# Fitting a nanobody to a CYTH domain

The target is a bacterial CYTH domain-containing protein, or possibly one domain of it. The site lies mostly on beta strands, with a few loop residues, and mixes acidic, basic and uncharged side chains.

Target sequence: MRERMIRIEGKTKLSESEVIDRIRRFFGKGGLGLELGEEDDRCLHFEGGGGYVTATVCLEEGGSRVELVTQEWEVQAKRFVSELPRK

The binder is a 121-residue nanobody that starts as: QVQLQESGGGLVQPGGSLRLSCAASGFTYKKIFMSWVRQAPGEGREWVSTILWKVGRTYYADSVEGRFTIARDNVKNTLYLLMDSLKSDDTAVYYCARRGTIPDVSSADYWGQGTQVTVSS

Folding the sequences together gives this model.
């Protein structure tokens, strides 16, 4: 099955580091309980429940842009983005 | 200095196969997202594929899925792109990039010099 990947994008007034902290809290052990499998300074990859969430955060004027790519966690990823403070 | 060097390109007939390699110097691939990106003459850069180095999860553009395979060799510190069933539309310079992700490769912090792939009858 090739097209199980869902992409979700959001924009926020939060800084890059603030968004990354929220990603860790929402998807990680304190939130959904997914395992943080890999990360770098702007990208985090979580796995669990037979799926994954890969998050990328970029600086933009007035805040940050977040992209979530997921299998099996679309609802939760949409909720995360919807809860970010907008510009 | 961190450098990425692609190799393995060439001239091939439609339906043919090639294997591209990307060798790194100046760092280890302990960093996470490695991508292949291509650019045809007169066009913008097009994301092709990404691999998460540690866990090995892979992603492909719709245009290449089922025909291309991204792989890594942790012992050789080398990224590969195995290309099968090549079509003329695959003609491009292929670059490897560190830290580009789907589809936002503009955030990559290191790029290779590129290797030419030409598919023509």
């Amino acid at each position: 099955m090739r097209e199980r990947m869902i992409r979700i994008e959001g924009k926020t007034k939060l800084s890059e580091s603030e968004v990354i902290d929220r990603i860790r809290r929402f998807f990680g052990k304190g939130g959904l309980g997914l395992e943080l499998g890999e990360e770098d300074d702007r990208c985090l990859h979580f796995e669990g429940g037979g799926g994954y969430v890969t998050a990328t955060v970029c600086l933009e004027e007035g805040g940050s842009r977040v992209e979530l790519v997921t299998q099996e966690w679309e609802v939760q990823a949409k909720r995360f983005v919807s809860e970010l403070p907008r510009k | 200095q961190v450098q990425l060097q692609e190799s393995g390109g060439g001239l091939v007939q439609p339906g043919g196969s090639l294997r591209l390699s990307c060798a790194a110097s100046g760092f280890t691939y302990k960093k996470i997202f490695m991508s292949w990106v291509r650019q045809a003459p007169g066009e913008g850069r097009e994301w092709v594929s990404t691999i998460l180095w540690k866990v090995g999860r892979t992603y492909y553009a719709d245009s290449v899925e089922g025909r291309f395979t991204i792989a890594r060799d942790n012992v050789k510190n080398t990224l590969y792109l195995l290309m099968d069933s090549l079509k003329s539309d695959d003609t491009a310079v292929y670059y490897c990039a560190r830290r580009g992700t789907i589809p936002d490769v503009s955030s990559a912090d290191y790029w290779g010099q590129g290797t030419q792939v030409t598919v023509s009858s």

All structures and binding effects here come from computation, not experiment. Each mutant is compared with the working design, the best so far. Changes are always in the binder, whose binding loops are CDR1, CDR2 and CDR3. Numbering runs sequentially along each chain and follows no antibody scheme.

## The binding loops

Would you expect I to W at position 32, with L to K at 52, to loosen the binder's hold? Yes, the predicted hold loosens. Neither this mutant nor the starting design can be placed reliably on the target, so contacts cannot explain these CDR1 and CDR2 changes.

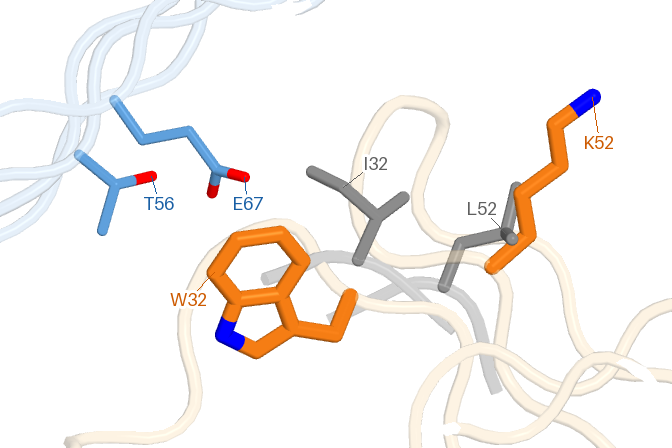
Positions 32 (I to W) and 52 (L to K) with target T56 and E67, the old binder laid onto the new pose; old side chains are gray, new ones orange and target residues blue. The close-ups each come from a single predicted structure, whose polar contacts are dashed; the description keeps to bonds found in a majority of the models.

Is binding preserved with K to R at position 54 and V to S at 55 in CDR2, plus R to L at 99 in CDR3? No, predicted binding is reduced. The binder's placement remains uncertain, and the starting design stays.

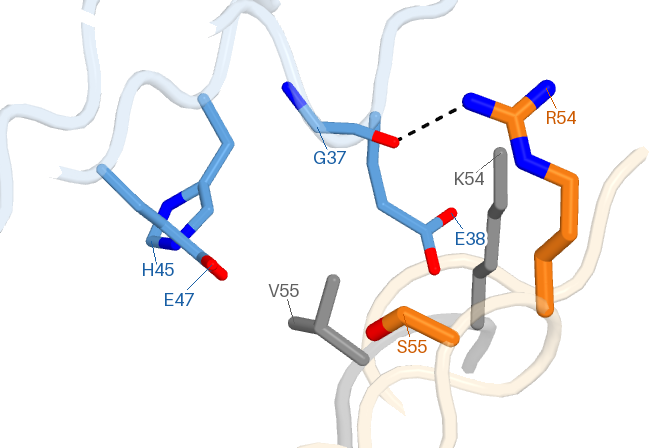
V to S at 55 and K to R at 54, with target G37, E38, H45 and E47.

Is F to P at position 33, with T to G at 101 and P to V at 103, favourable or unfavourable? Strongly favourable, the prediction says, and all three enter the working design.

The binder now has a defined placement. In CDR3, V103 rests against target R7 and forms a backbone hydrogen bond to target E67, while G101 and CDR1's P33 only graze the surface. Replacing proline frees a backbone NH and glycine adds flexibility, which may let CDR3 align with a target strand, though no single change can take the credit.

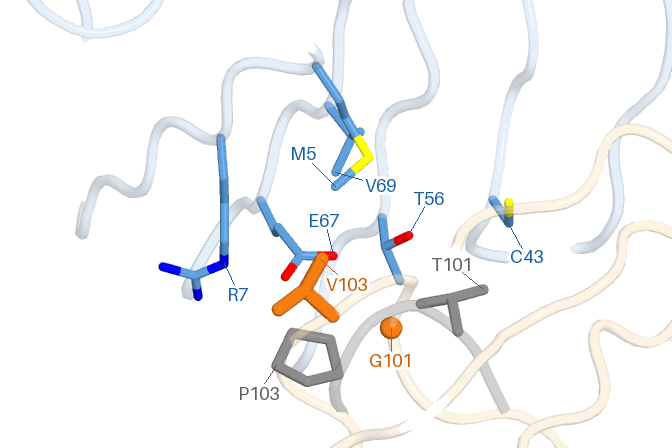
P to V at 103 and T to G at 101, with target R7, T56 and E67.

Does K to I at position 31 enhance affinity? Yes, predicted affinity rises, and the change is kept. In CDR1, K31 brushes target E39 and D40, whereas I31 makes no lasting contact. Binder K54 also loses a hydrogen bond to the backbone of target G37, so the contacts leave the gain unexplained.

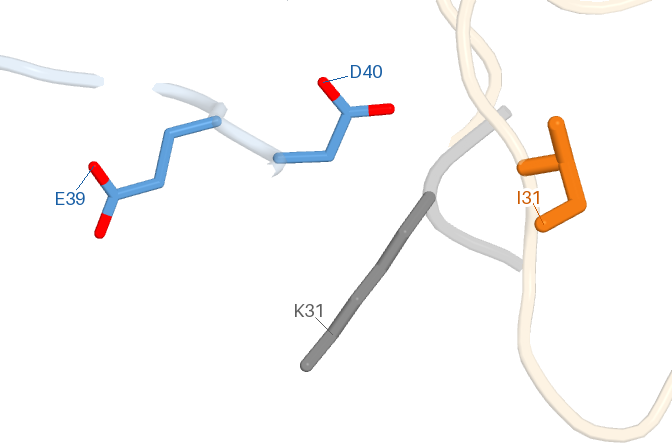
K to I at 31, with target E39 and D40.

## Charged residues on the target's strands

Would you expect D to S at position 104 to loosen the hold? Yes, the modelled hold loosens sharply. In CDR3, D104 forms a salt bridge with target R65, despite sitting near the target's acidic E9. Serine keeps the backbone bond to target E67 but offers R65 only a hydrogen bond, suggesting that the charge matters. Binder V55 also slips off target G37.

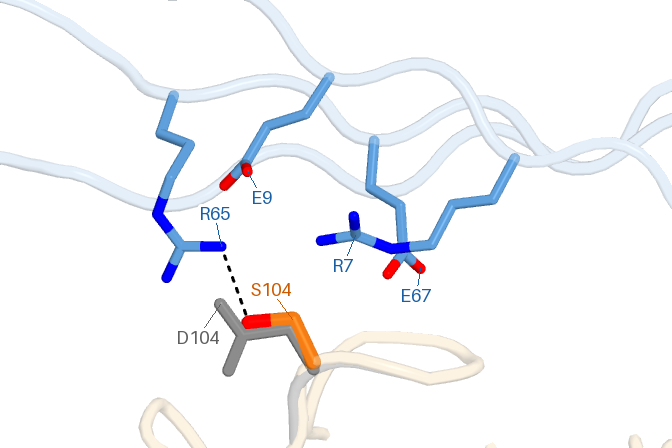
D to S at 104, with target E9, R65 and E67.

Is binding preserved with R to T at position 57? No, it is predicted to fall. In CDR2, R57 lies against target H45 and Y52 and pairs with target E47. The short, neutral threonine keeps only the H45 contact, probably lacking both reach and charge.

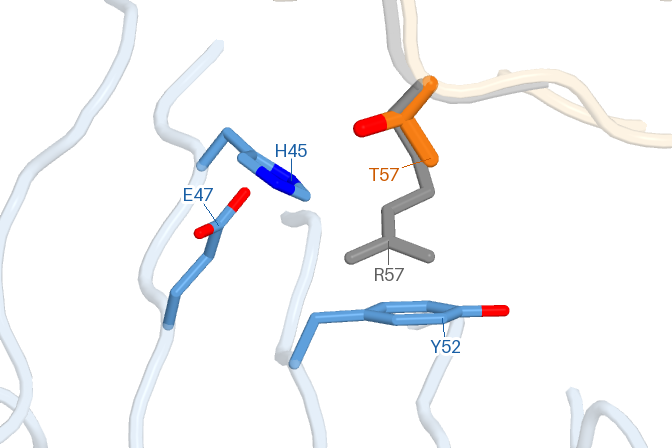
R to T at 57, with target H45, E47 and Y52.

Is I to R at position 32, with R to V at 57 and S to I at 107, favourable or unfavourable? Very unfavourable, as computed. Binder position 32 still skims target E38 and D40, and 107 still meets target C58. Valine at 57, however, gives up target E47 and Y52, and binder L52, K54 and V55 lose contacts too, making CDR2 the likely trouble spot.

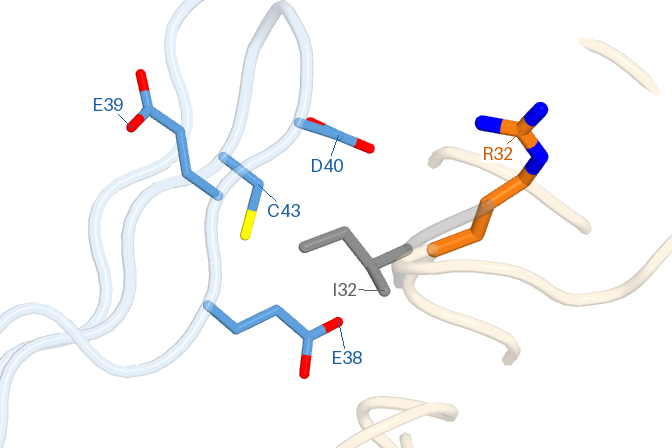
I to R at 32, with target E38, E39, D40 and C43.

Does combining I to N at position 32, K to H at 54 and D to H at 104 enhance affinity? No, predicted affinity is diminished. Binder N32 gains hydrogen bonds to target E38 and D40, its CDR1 neighbours gain contacts, and H54 holds E38 as lysine does. But binder H104 touches target R65 without a salt bridge, and V55 leaves target G37. Those losses may outweigh the gains.

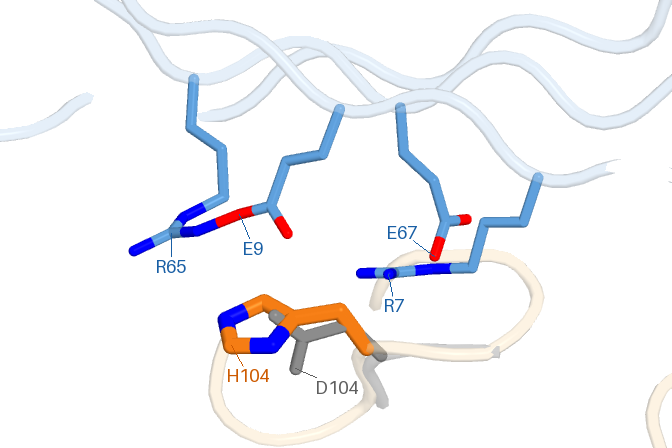
D to H at 104, with target E9, R65 and E67.

## The face of the sheet

Would you expect L to Y at position 52, with K to D at 54, to loosen the hold? Yes, the predicted hold is far weaker, with no reliable placement. In the working design, L52 sits on target H45 and T54, and K54 lies along target E38. Tyrosine may crowd the sheet, or aspartate may be repelled by the acidic strand.

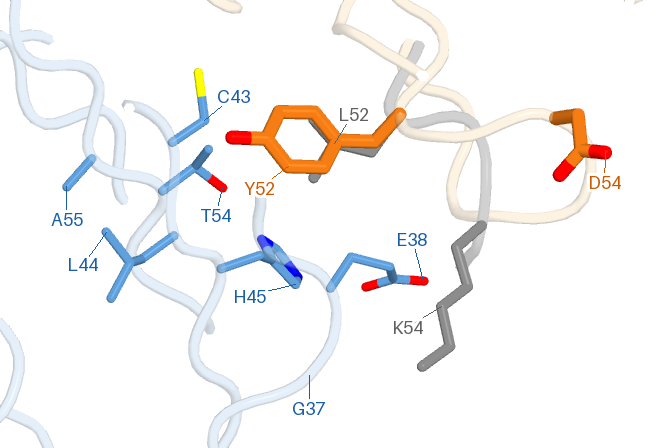
L to Y at 52 and K to D at 54, with target E38, H45 and T54.

Is binding preserved with P to F at position 33, G to T at 101 and V to P at 103? No, computed binding drops steeply. Restoring these starting residues removes the valine that meets target R7 and E67, and the placement becomes uncertain again. This supports the trio's importance without separating its members.

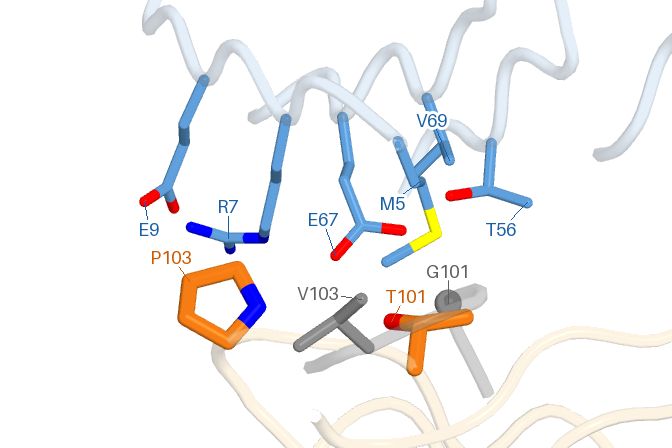
V to P at 103 and G to T at 101, the mutant laid onto the earlier design's pose, with target R7, T56 and E67.

## The turn around target R42

Is D to Y at position 109 favourable or unfavourable? It is predicted to be highly unfavourable. In CDR3, D109 hardly reaches target R42, while tyrosine settles against it. Losing a negative charge near arginine may matter, but the contacts alone do not explain so large a drop.

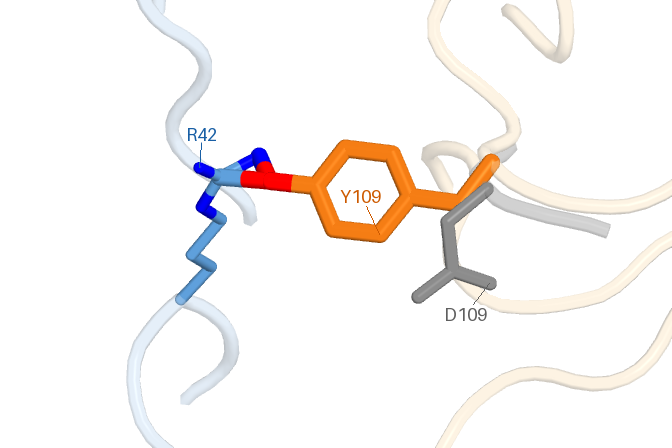
D to Y at 109, with target R42.

Does the mutant with K to S at position 30, K to R at 54 and R to L at 99 show enhanced affinity? No, modelled affinity is greatly diminished. Binder S30 only grazes target D40, and R54 keeps target E38. Leucine at 99 forfeits salt bridges to target D40 and D41, plausibly the main cost, and binder S107 leaves target C58. New bridges from binder R98 and D109 to target D40 and R42, respectively, apparently cannot compensate.

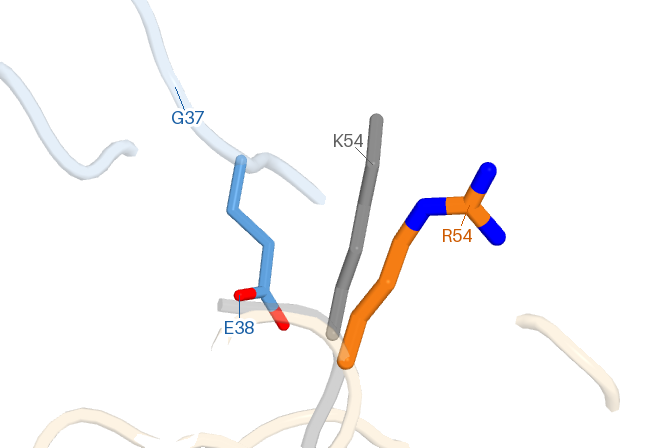
K to R at 54, with target G37 and E38.

## Along target E38 and E67

Would you expect V to A at position 55 to loosen the hold? Yes, the computed hold loosens. Alanine retains the backbone hydrogen bond to target E38 but loses valine's packing against G37 and E38, so side-chain bulk seems useful here.

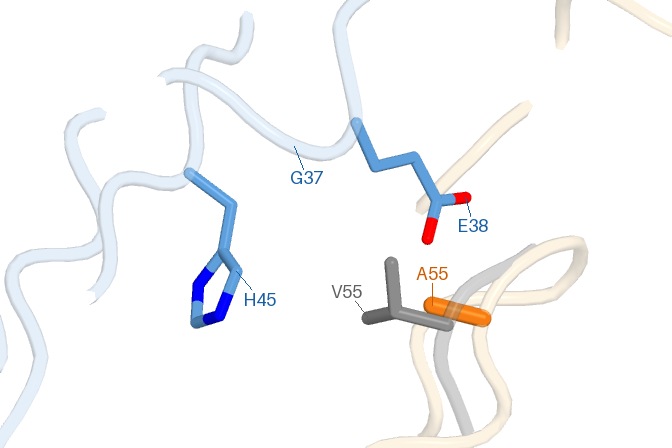
V to A at 55, with target G37, E38 and H45.

Is binding preserved with W to H at position 53 and T to E at 58? It is preserved and predicted to improve, so both CDR2 changes join the working design. Binder H53 forms a backbone hydrogen bond to target E38, which tryptophan only skims. Binder V55 gains target H45, while L52 loses target T54. The smaller ring may let the loop settle better, although position 58 could contribute even without a steady contact.

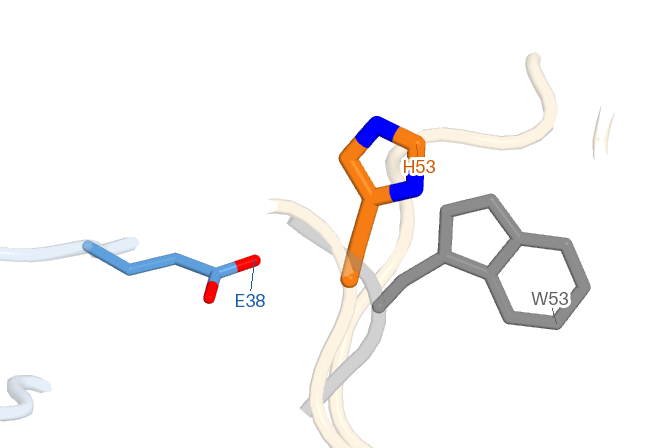
W to H at 53, with target E38.

Is I to M at position 102 favourable or unfavourable? Strongly unfavourable in the prediction, which no longer places the binder reliably. In CDR3, I102 nestles against target T54 and V69 while its backbone bonds to target E67. Methionine is also hydrophobic, so isoleucine's compact, branched shape probably matters.

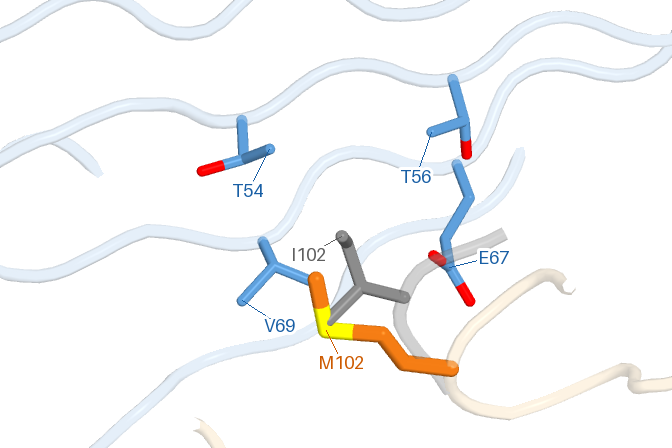
I to M at 102, the mutant laid onto the earlier design's pose, with target T54, E67 and V69.

Do V to H at position 55, R to I at 57 and S to A at 106 enhance affinity? No, expected affinity is much lower. Binder H55 leans on target E38 but loses the backbone bond to it and the packing against G37 and H45. Binder I57 loses target E47 and Y52, and A106 gives up a faint touch on target R65. The CDR2 losses look the likelier cause.

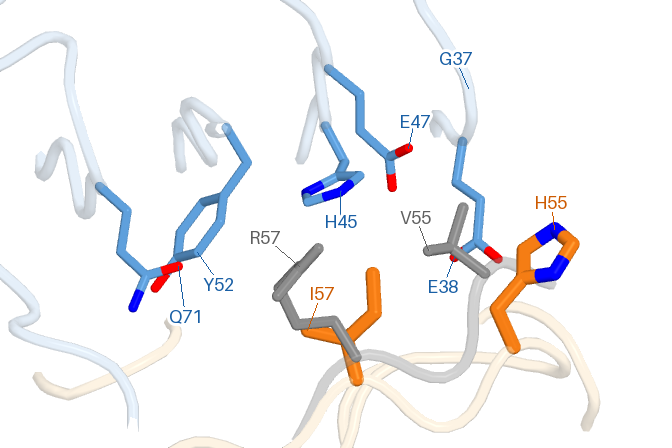
V to H at 55 and R to I at 57, with target E38, H45, E47 and Y52.

Would you expect D to Y at position 104 to loosen the hold? Yes, the predicted hold loosens greatly. Tyrosine lies against target R65 and keeps the backbone bond to target E67. Like serine and histidine, it makes no salt bridge, again pointing to the negative charge.

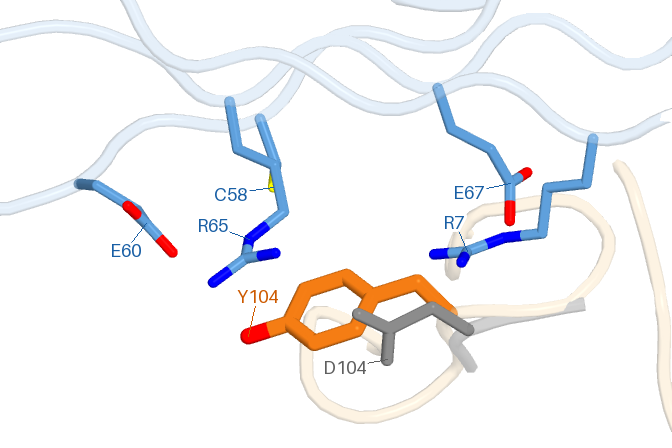
D to Y at 104, with target R7, R65 and E67.

## The whole interface

The best design carries K to I at 31, F to P at 33, W to H at 53, T to E at 58, T to G at 101 and P to V at 103. It is predicted to bind far better than the start, with a confidently modelled interface.

Final sequence: QVQLQESGGGLVQPGGSLRLSCAASGFTYKIIPMSWVRQAPGEGREWVSTILHKVGREYYADSVEGRFTIARDNVKNTLYLLMDSLKSDDTAVYYCARRGGIVDVSSADYWGQGTQVTVSS

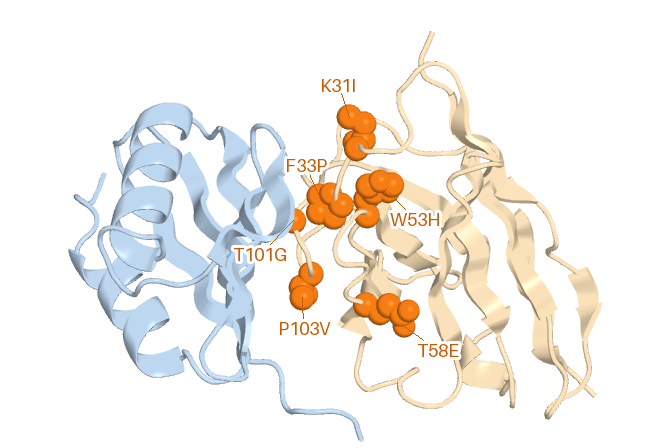
The final complex, with the target pale blue, the binder pale orange and side chains that differ from the start as orange spheres.

The predictions favour a binder that uses backbone hydrogen bonds at two places: positions 53 to 55 against target E38, and 102 to 104 against target E67. Branched hydrophobic side chains suit both, with V55 on target G37 and H45, I102 on target T54 and V69, and V103 on target R7. Binder I32, W47, L52 and Y59 add further packing. P33, G101 and V103 are favoured as a set, as are H53 and E58.

They also favour matched charges: aspartate at 104 for target R65, arginine at 57 for target E47 and, less certainly, arginine at 99 for target D40 and D41. They argue against neutralising those residues, shrinking V55, or putting methionine at 102 or tyrosine at 109. In these mutants, new contacts elsewhere never make up for losing one of those salt bridges.